Recognition of a crystallin-like domain by a helical minibinder

The surface covered by the binder was a patch of beta strands bearing exposed leucine, isoleucine and histidine side chains, bordered by loops that offered a tryptophan and several polar groups. It belonged to the Streptomyces killer toxin-like beta/gamma crystallin domain-containing protein of Catellatospora coxensis.

Target sequence, possibly one domain of the protein: MGRRTSWYRSLRMTGVALAAAAVAATVVPAPAHATYVVHCETKASQIHATAGSWCFAGTGSIPVNIPQTSLVLAGDRNLLVEFSDGSSVKVNAWAIRSVCVQIFNSCVPRNTVRITRS

Starting minibinder, 92 residues: SEQEAFNKLVIRVLAEKREADFRELVEAARTGEQKGLALESLSILAGNPAATRYLREALGAYKPLSPKIKDEDVKKYPNSSVNMAIKALAAN

The predicted pose of the binder on its target:
Amino acid sequence: MGRRTSWYRSLRMTGVALAAAAVAATVVPAPAHATYVVHCETKASQIHATAGSWCFAGTGSIPVNIPQTSLVLAGDRNLLVEFSDGSSVKVNAWAIRSVCVQIFNSCVPRNTVRITRS
Amino acid sequence: SEQEAFNKLVIRVLAEKREADFRELVEAARTGEQKGLALESLSILAGNPAATRYLREALGAYKPLSPKIKDEDVKKYPNSSVNMAIKALAAN
Repeated sequence: MGRRTSWYRSLRMTGVALAAAAVAATVVPAPAHATYVVHCETKASQIHATAGSWCFAGTGSIPVNIPQTSLVLAGDRNLLVEFSDGSSVKVNAWAIRSVCVQIFNSCVPRNTVRITRS
Repeated sequence: SEQEAFNKLVIRVLAEKREADFRELVEAARTGEQKGLALESLSILAGNPAATRYLREALGAYKPLSPKIKDEDVKKYPNSSVNMAIKALAAN
């Protein structure tokens, strides 16, 4: 009966990139006032690009490097998305924005360099 | 509104990637703008085999306007989404 409980606790310690464990020196919880990467869920801001998708929670600004961004979804907060060419888009909470420039047969995506959740 | 409900569906599809939602997305898209967003969403997910199947189905049912039609509004949105879908299918 206790054969996996001890290993479970050890596994928890080895996974201590962990935000929630009592290891104070290695706790990397979500910062209280910063935007951070999370598993994608409907409340999160979503940034979709050719190489993959990234999702964010929290509030505040975070520098990122997401080339070829095509679609952004604000999630439960307003989202400002800034691109490498100096342009930006504001996306109201729960809104969706295609951020590529659509020229005839092409969607020309943009490189995201910063997002701000507010 | 109908558009708010469609947007909620897109948000859920992209976040949760469940096959039942892919079918719902294809069936719910009625306007050209909604169909374009459905194609874009499934193209983003095309590494998922279920998303690829529904993308292929949606693309086959999504007939491009005649090549001779030069309507700026129609060509701008449906054609770019169609090309994105074609690229995604070629890669997967």

Nothing here was measured experimentally; all structures and effects on binding were predicted by computation.

In the starting model, binder helix 1 laid N7 and V10 against target I96, I11 among target T42, L73, W94 and I96, and L14 against target H48 and L73. Binder R12 and A15 met the target loop around T42. From helix 3, L37 and I44 covered target L71 and its neighbors, while N83 in helix 5 hydrogen-bonded to the backbone of target N105. Each mutant was made from, and compared with, the working design, meaning the best binder up to that point. All substitutions were in the binder.

1. I11Q/L14N/E40Q was about level with the starting design by the score and was not kept. Q11 gave up target I96 but hydrogen-bonded to the target backbone at T42, A44 and G75, while N14 kept target H48 and lost L73. In helix 3, Q40 formed hydrogen bonds to target S98 and the S70 backbone. The binder shifted, and the new polar interactions may have offset the lost nonpolar contact.

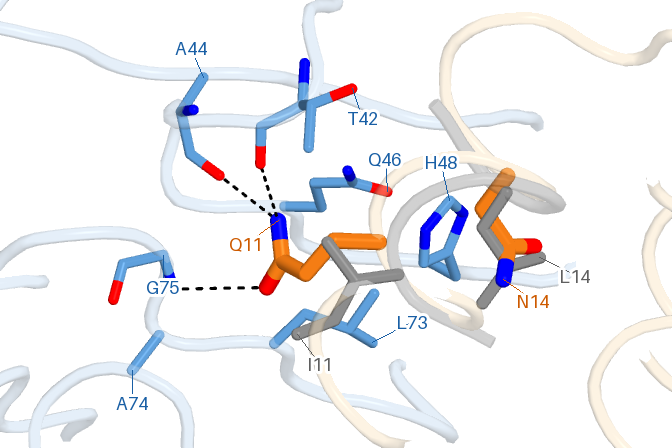
I11Q and L14N near target T42, Q46, H48 and L73, with old side chains gray, new ones orange and target residues blue. Here and below, any dashes link polar atoms that lie close in one sampled model; the discussion ignores those that don't recur across predictions.

2. A15Y/E40H/I44W was strongly disfavored by the calculation. No reliable bound arrangement emerged. Binder A15 had rested against target E41 and T42, and binder I44 against target H48 and L71, so large rings may have crowded these sites, although no single substitution could be blamed.

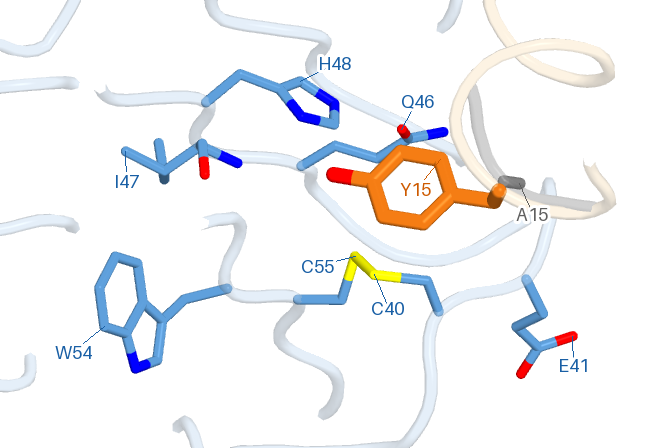
A15Y laid onto the earlier design's pose, near target C40, E41, Q46 and W54.

3. E16H/E40W/S80L was predicted to bind far worse. All three positions had only grazed the target and now engaged it: H16 at target E41, W40 at target L71, S98, C100 and C107, and L80 at target S106 and C107. However, binder I11 lost target I96, and binder L37 lost target L71. The added contacts perhaps came at the expense of more valuable hydrophobic ones.

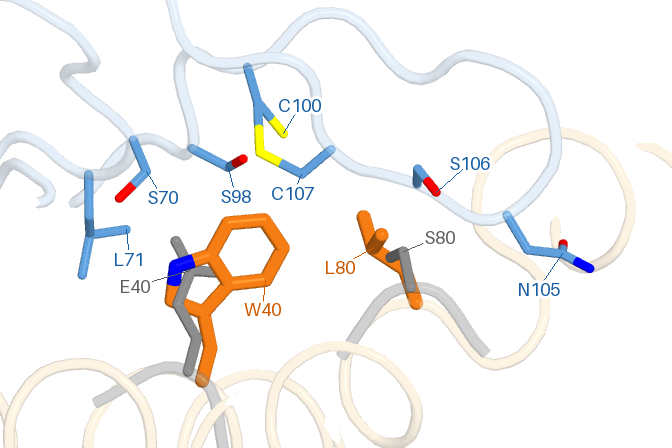
S80L and E40W beside target L71, S98, C100, S106 and C107.

4. A15E/K75Y was a much poorer predicted binder, and its position on the target was uncertain. A glutamate at position 15 would have brought negative charge close to target E41, making repulsion plausible. Binder K75 had only brushed target F104, and the effect of its replacement could not be separated.

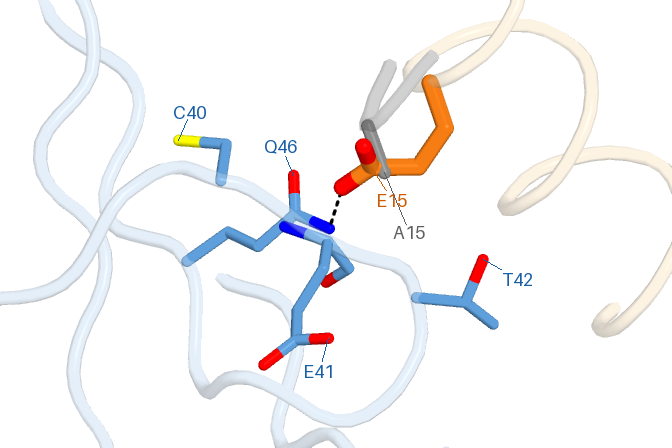
A15E with target C40, E41, T42 and Q46.

5. N7W/N79Y proved far inferior by the score. The model could not place this mutant with confidence. Binder N7 had lain against target I96, where an indole ring might not have fitted, whereas N79 in helix 5 had made only glancing contact with target F104 and N105.

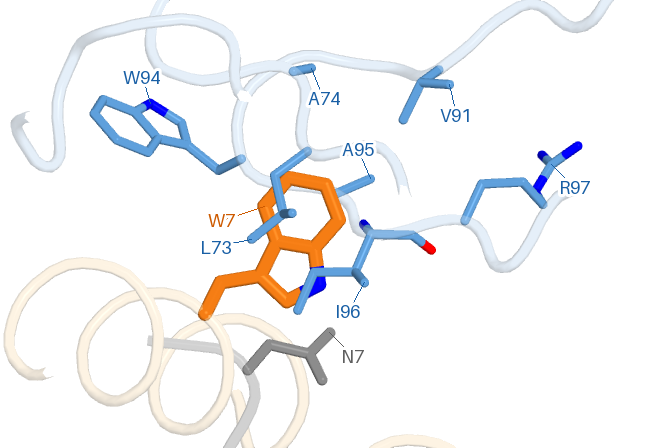
N7W superimposed on the earlier design's pose, near target W94, A95 and I96.

6. R12H/I44M was predicted to bind worse. H12 retained little of the arginine's contact with target T42, and M44 kept target H48 but left L71. Binder L37 also lost target L71, suggesting that uncovering this hydrophobic strand residue was part of the cost.

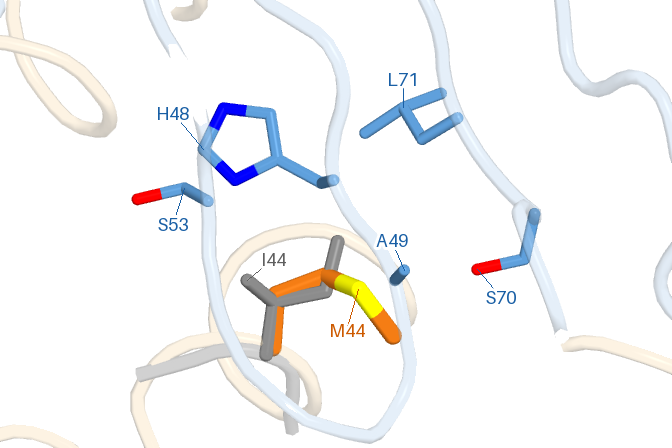
I44M beside target H48, S70 and L71.

7. E40F/V82L/N83R left the score essentially unchanged and was not adopted. In a shifted pose, F40 lay against target S70 and L71, L82 skimmed target I103, and R83 lost the asparagine's hydrogen bond to target N105. Gains at helix 3 may have balanced the loss at helix 5.

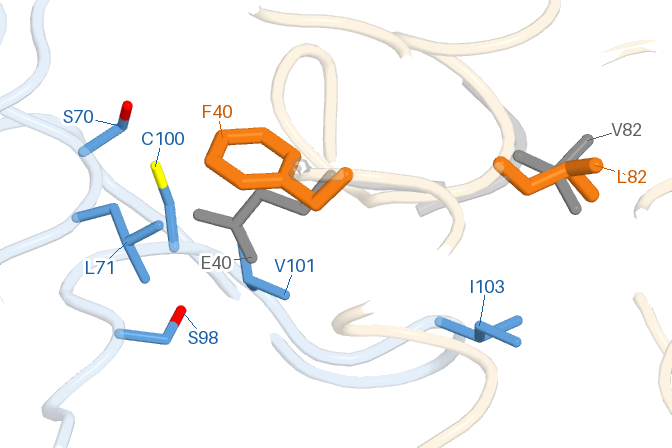
E40F and V82L with target S70, L71, S98 and I103.

8. For V10L/I44L/N83S, predicted binding was far worse. The leucines preserved the old contacts, L10 with target I96 and L44 with target H48 and L71, but the binder moved and S83 did not hold target N105. That bond had also vanished in mutant 7 without a net penalty, so the contacts did not readily explain so large a decline.

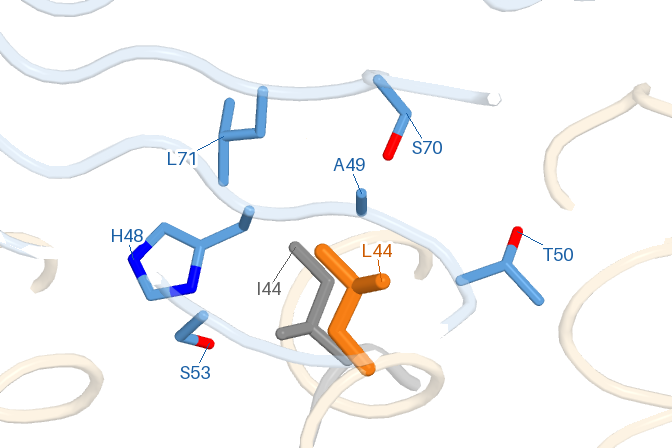
I44L near target H48, S70 and L71.

9. I11Y/R30K/P64D was neither favored nor disfavored by the calculation, and the working design stayed the same. Y11 kept the isoleucine's partners and reached target A74, G75 and A95, hydrogen-bonding to their backbones. K30 and D64 stayed off the interface. As the pose shifted, binder R12 and A15 left target T42 and binder N83 lost its hydrogen bond, possibly cancelling any benefit of the ring.

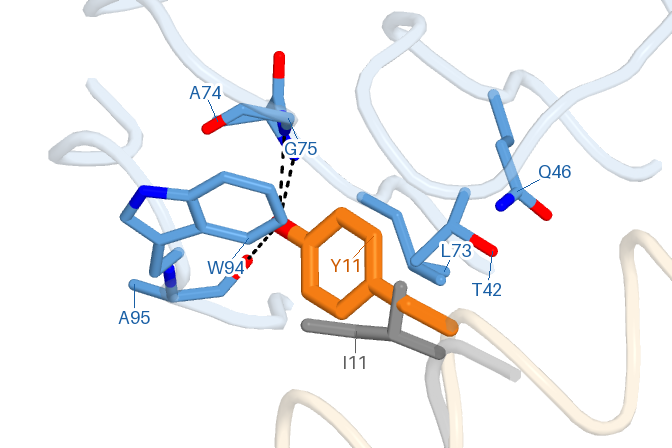
I11Y among target L73, A74, G75, W94 and A95.

10. E16G/F22M/K35R was markedly inferior by the score and gave no dependable complex. Of the original residues, only E16 had even approached the target, at T42, so lost contacts offered little explanation. Glycine may have destabilized helix 1, or replacing F22 may have disturbed the binder's own fold.

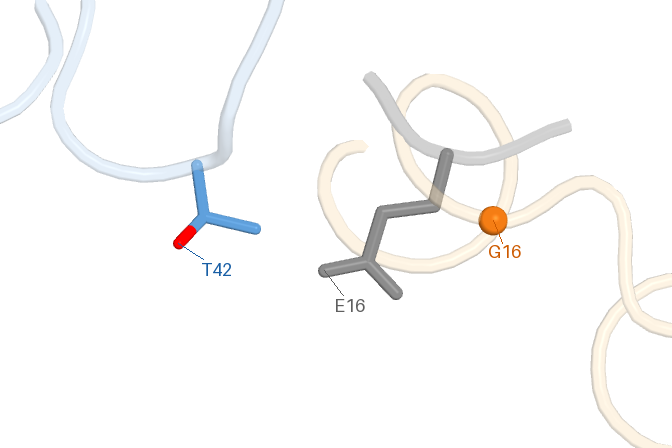
E16G laid onto the earlier design's pose beside target T42.

11. L14R/E16P/Y77P was heavily disfavored by the calculation, with no trustworthy binding geometry. Arginine put a charge where leucine had covered target H48 and L73. The prolines, which lack a backbone amide hydrogen, fell in helices 1 and 5 and could have distorted either.

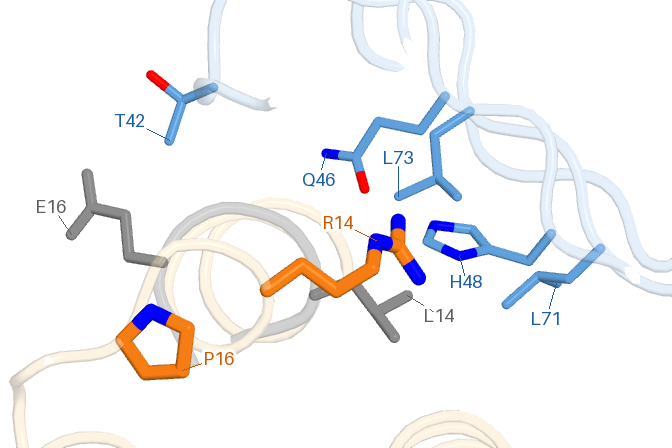
L14R and E16P overlaid on the earlier design's pose, with target T42, H48 and L73.

12. L14A/E16M made a far poorer predicted binder. A14 scarcely reached target H48 and L73, and M16 found no lasting partner. The backbone hydrogen bond from binder I11 to target Q46 also disappeared. Shortening the leucine probably left a gap that new contacts, such as binder L45 with target H48, did not make good.

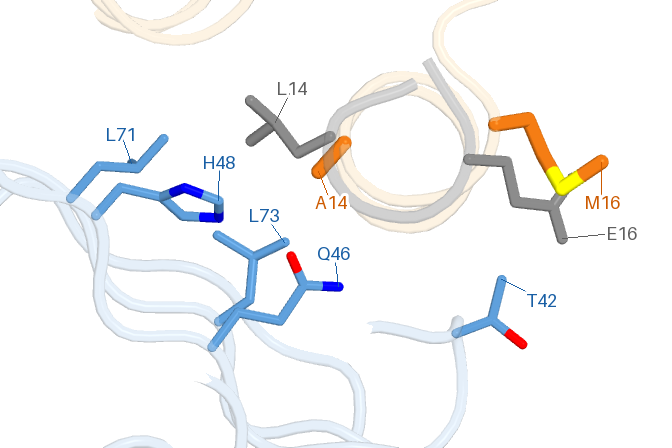
L14A and E16M near target T42, Q46, H48 and L73.

13. L14A/A15V/N83F was inferior by the score. Again A14 fell short of target H48 and L73, while V15 kept only target E41 and F83 lost target N105. The binder moved, and its I11 parted from target Q46, W94 and I96. Both L14A mutants thus lost the bond to Q46, suggesting that position 14 helped to seat helix 1.

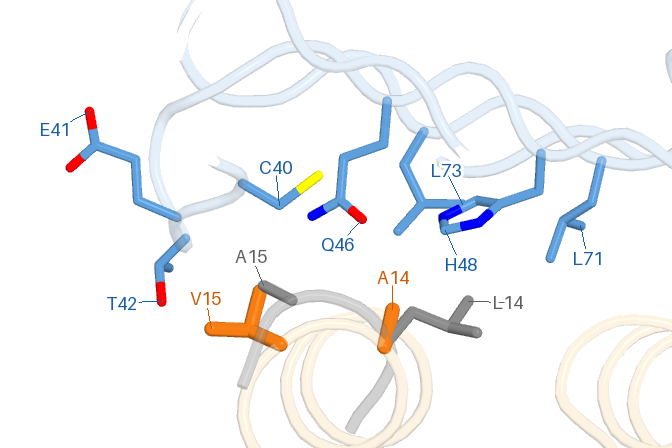
A15V and L14A with target E41, Q46, H48 and L73.

14. I11F/S80T was predicted to bind better and became the working design. F11 retained the isoleucine's contacts and backbone bond while extending to target A74, G75 and A95. Binder E4 and K8 settled against target W94, and binder N7 hydrogen-bonded to its backbone, although R12 and A15 released target T42. In helix 5, T80 made firmer contact with target C107 than serine had. The phenyl ring appeared to fill its site without a hydroxyl to accommodate, but the threonine may have shared the credit.

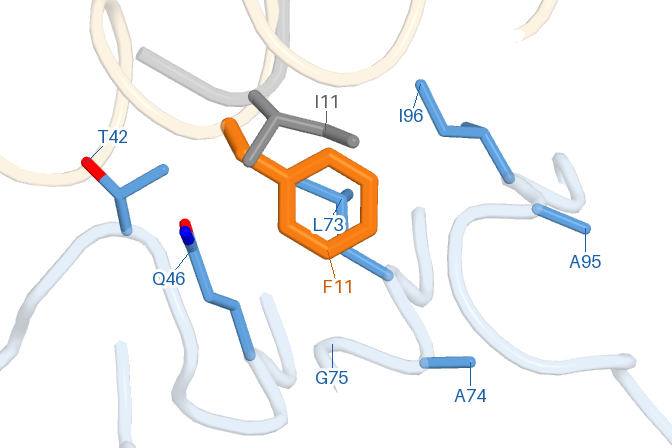
I11F among target T42, L73, A74, G75, A95 and I96.

15. E33D/K76Q/P78L was superior by the score to mutant 14, and all three substitutions were carried forward. Whereas lysine had had no stable partner, Q76 lay against target Q102 and hydrogen-bonded to its backbone, a role well suited to an amide. Binder T80 also gained target Q102, N105 and S106. Q76 was the most direct explanation, though D33 and L78, both off the interface, might have acted through the binder's structure.

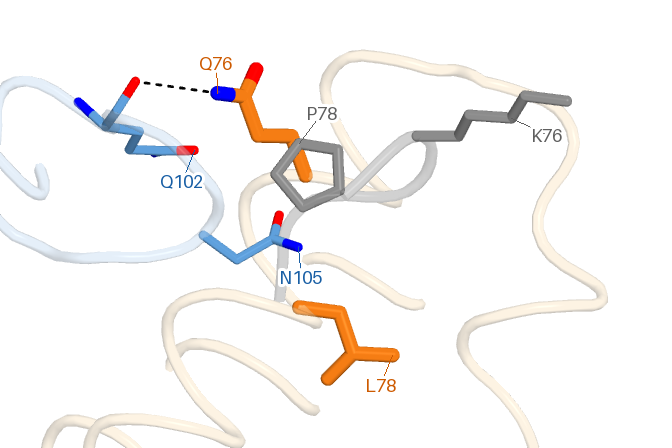
K76Q and P78L near target Q102 and N105, with the old binder laid onto the new pose.

16. F11L/S41I was disfavored by the calculation relative to the new working design. L11 held target Q46, L73 and W94 but relinquished T42, A74, G75, A95 and I96. I41, like the serine before it, merely grazed target L71. Loss of the broad aromatic surface was therefore the likelier cause.

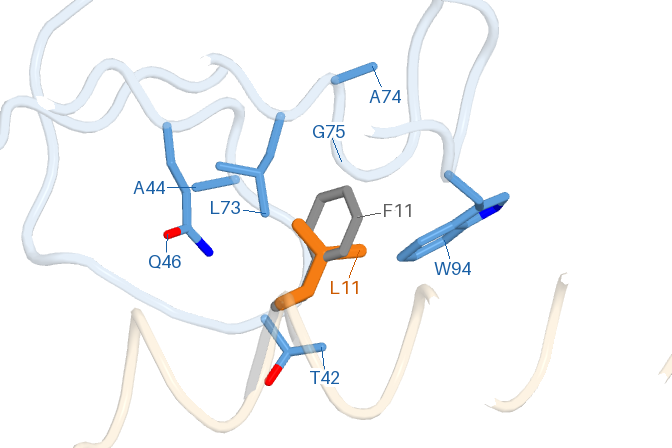
F11L beside target T42, Q46, L73 and W94.

17. N7I/V10M/T80Q was predicted to bind much worse, and no convincing complex was obtained. Isoleucine could not reproduce the side-chain hydrogen bond from binder N7 to target W94. Methionine and glutamine replaced compact, branched residues that had fitted against target I96 and target Q102, N105, S106 and C107, respectively. Any of these changes could have contributed.

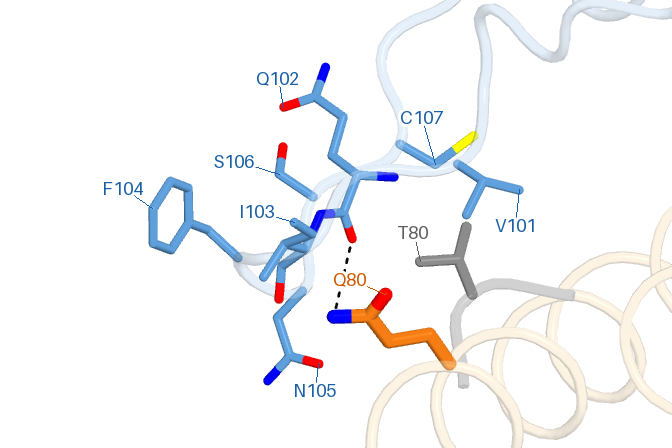
T80Q with target Q102, N105, S106 and C107.

18. E40F/T80Y/N83S was a poorer predicted binder. F40 touched target S70 and L71 but lacked the hydrogen bond that E40 made to target S98 in the working design. Y80 kept only a faint contact with target C107, and S83 lost the bond to target N105. Binder N79 and M84 also lost contacts, as though the bulky tyrosine had pushed helix 5 away.

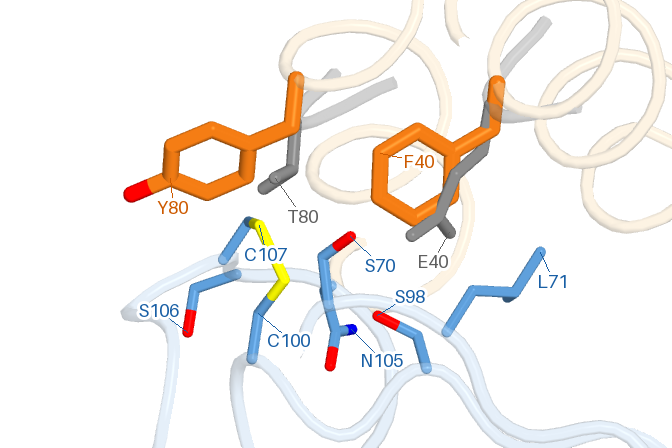
T80Y and E40F near target L71, S98, N105 and C107.

The best design overall was mutant 15, carrying I11F/E33D/K76Q/P78L/S80T. It was far superior to the start by the score, and its interface was predicted with confidence.

Final sequence: SEQEAFNKLVFRVLAEKREADFRELVEAARTGDQKGLALESLSILAGNPAATRYLREALGAYKPLSPKIKDEDVKQYLNTSVNMAIKALAAN

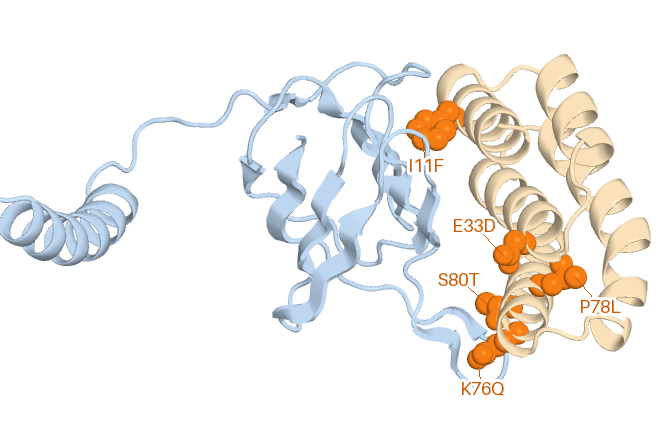
The final complex, with the target pale blue, the binder pale orange and side chains that differ from the start as orange spheres.

Taken together, the predictions favored a hydrophobic center with polar attachments around it. At binder position 11, phenylalanine was the preferred occupant of the site formed by target T42, L73 to G75 and W94 to I96. Mutants with tyrosine or glutamine there only matched isoleucine, and the one with leucine fell below phenylalanine. Aliphatic binder residues V10, L14, L37 and I44 covered target H48, L71, L73 and I96. Around them, the favored design used amides at positions 7, 76 and 83 to engage the target backbone at W94, Q102 and N105, glutamate at 40 to reach target S98, and a compact threonine at 80 beside target N105 to C107.

The calculation disfavored mutants that cut binder L14 to alanine, enlarged A15, replaced N7, V10 or I44, put longer side chains at position 80, or introduced glycine or proline into helices. Because substitutions always came in groups, these preferences remained inferences. Added contacts were not sufficient in themselves: the predicted gains came when the hydrophobic center stayed covered and helix 5 sat more closely against the target.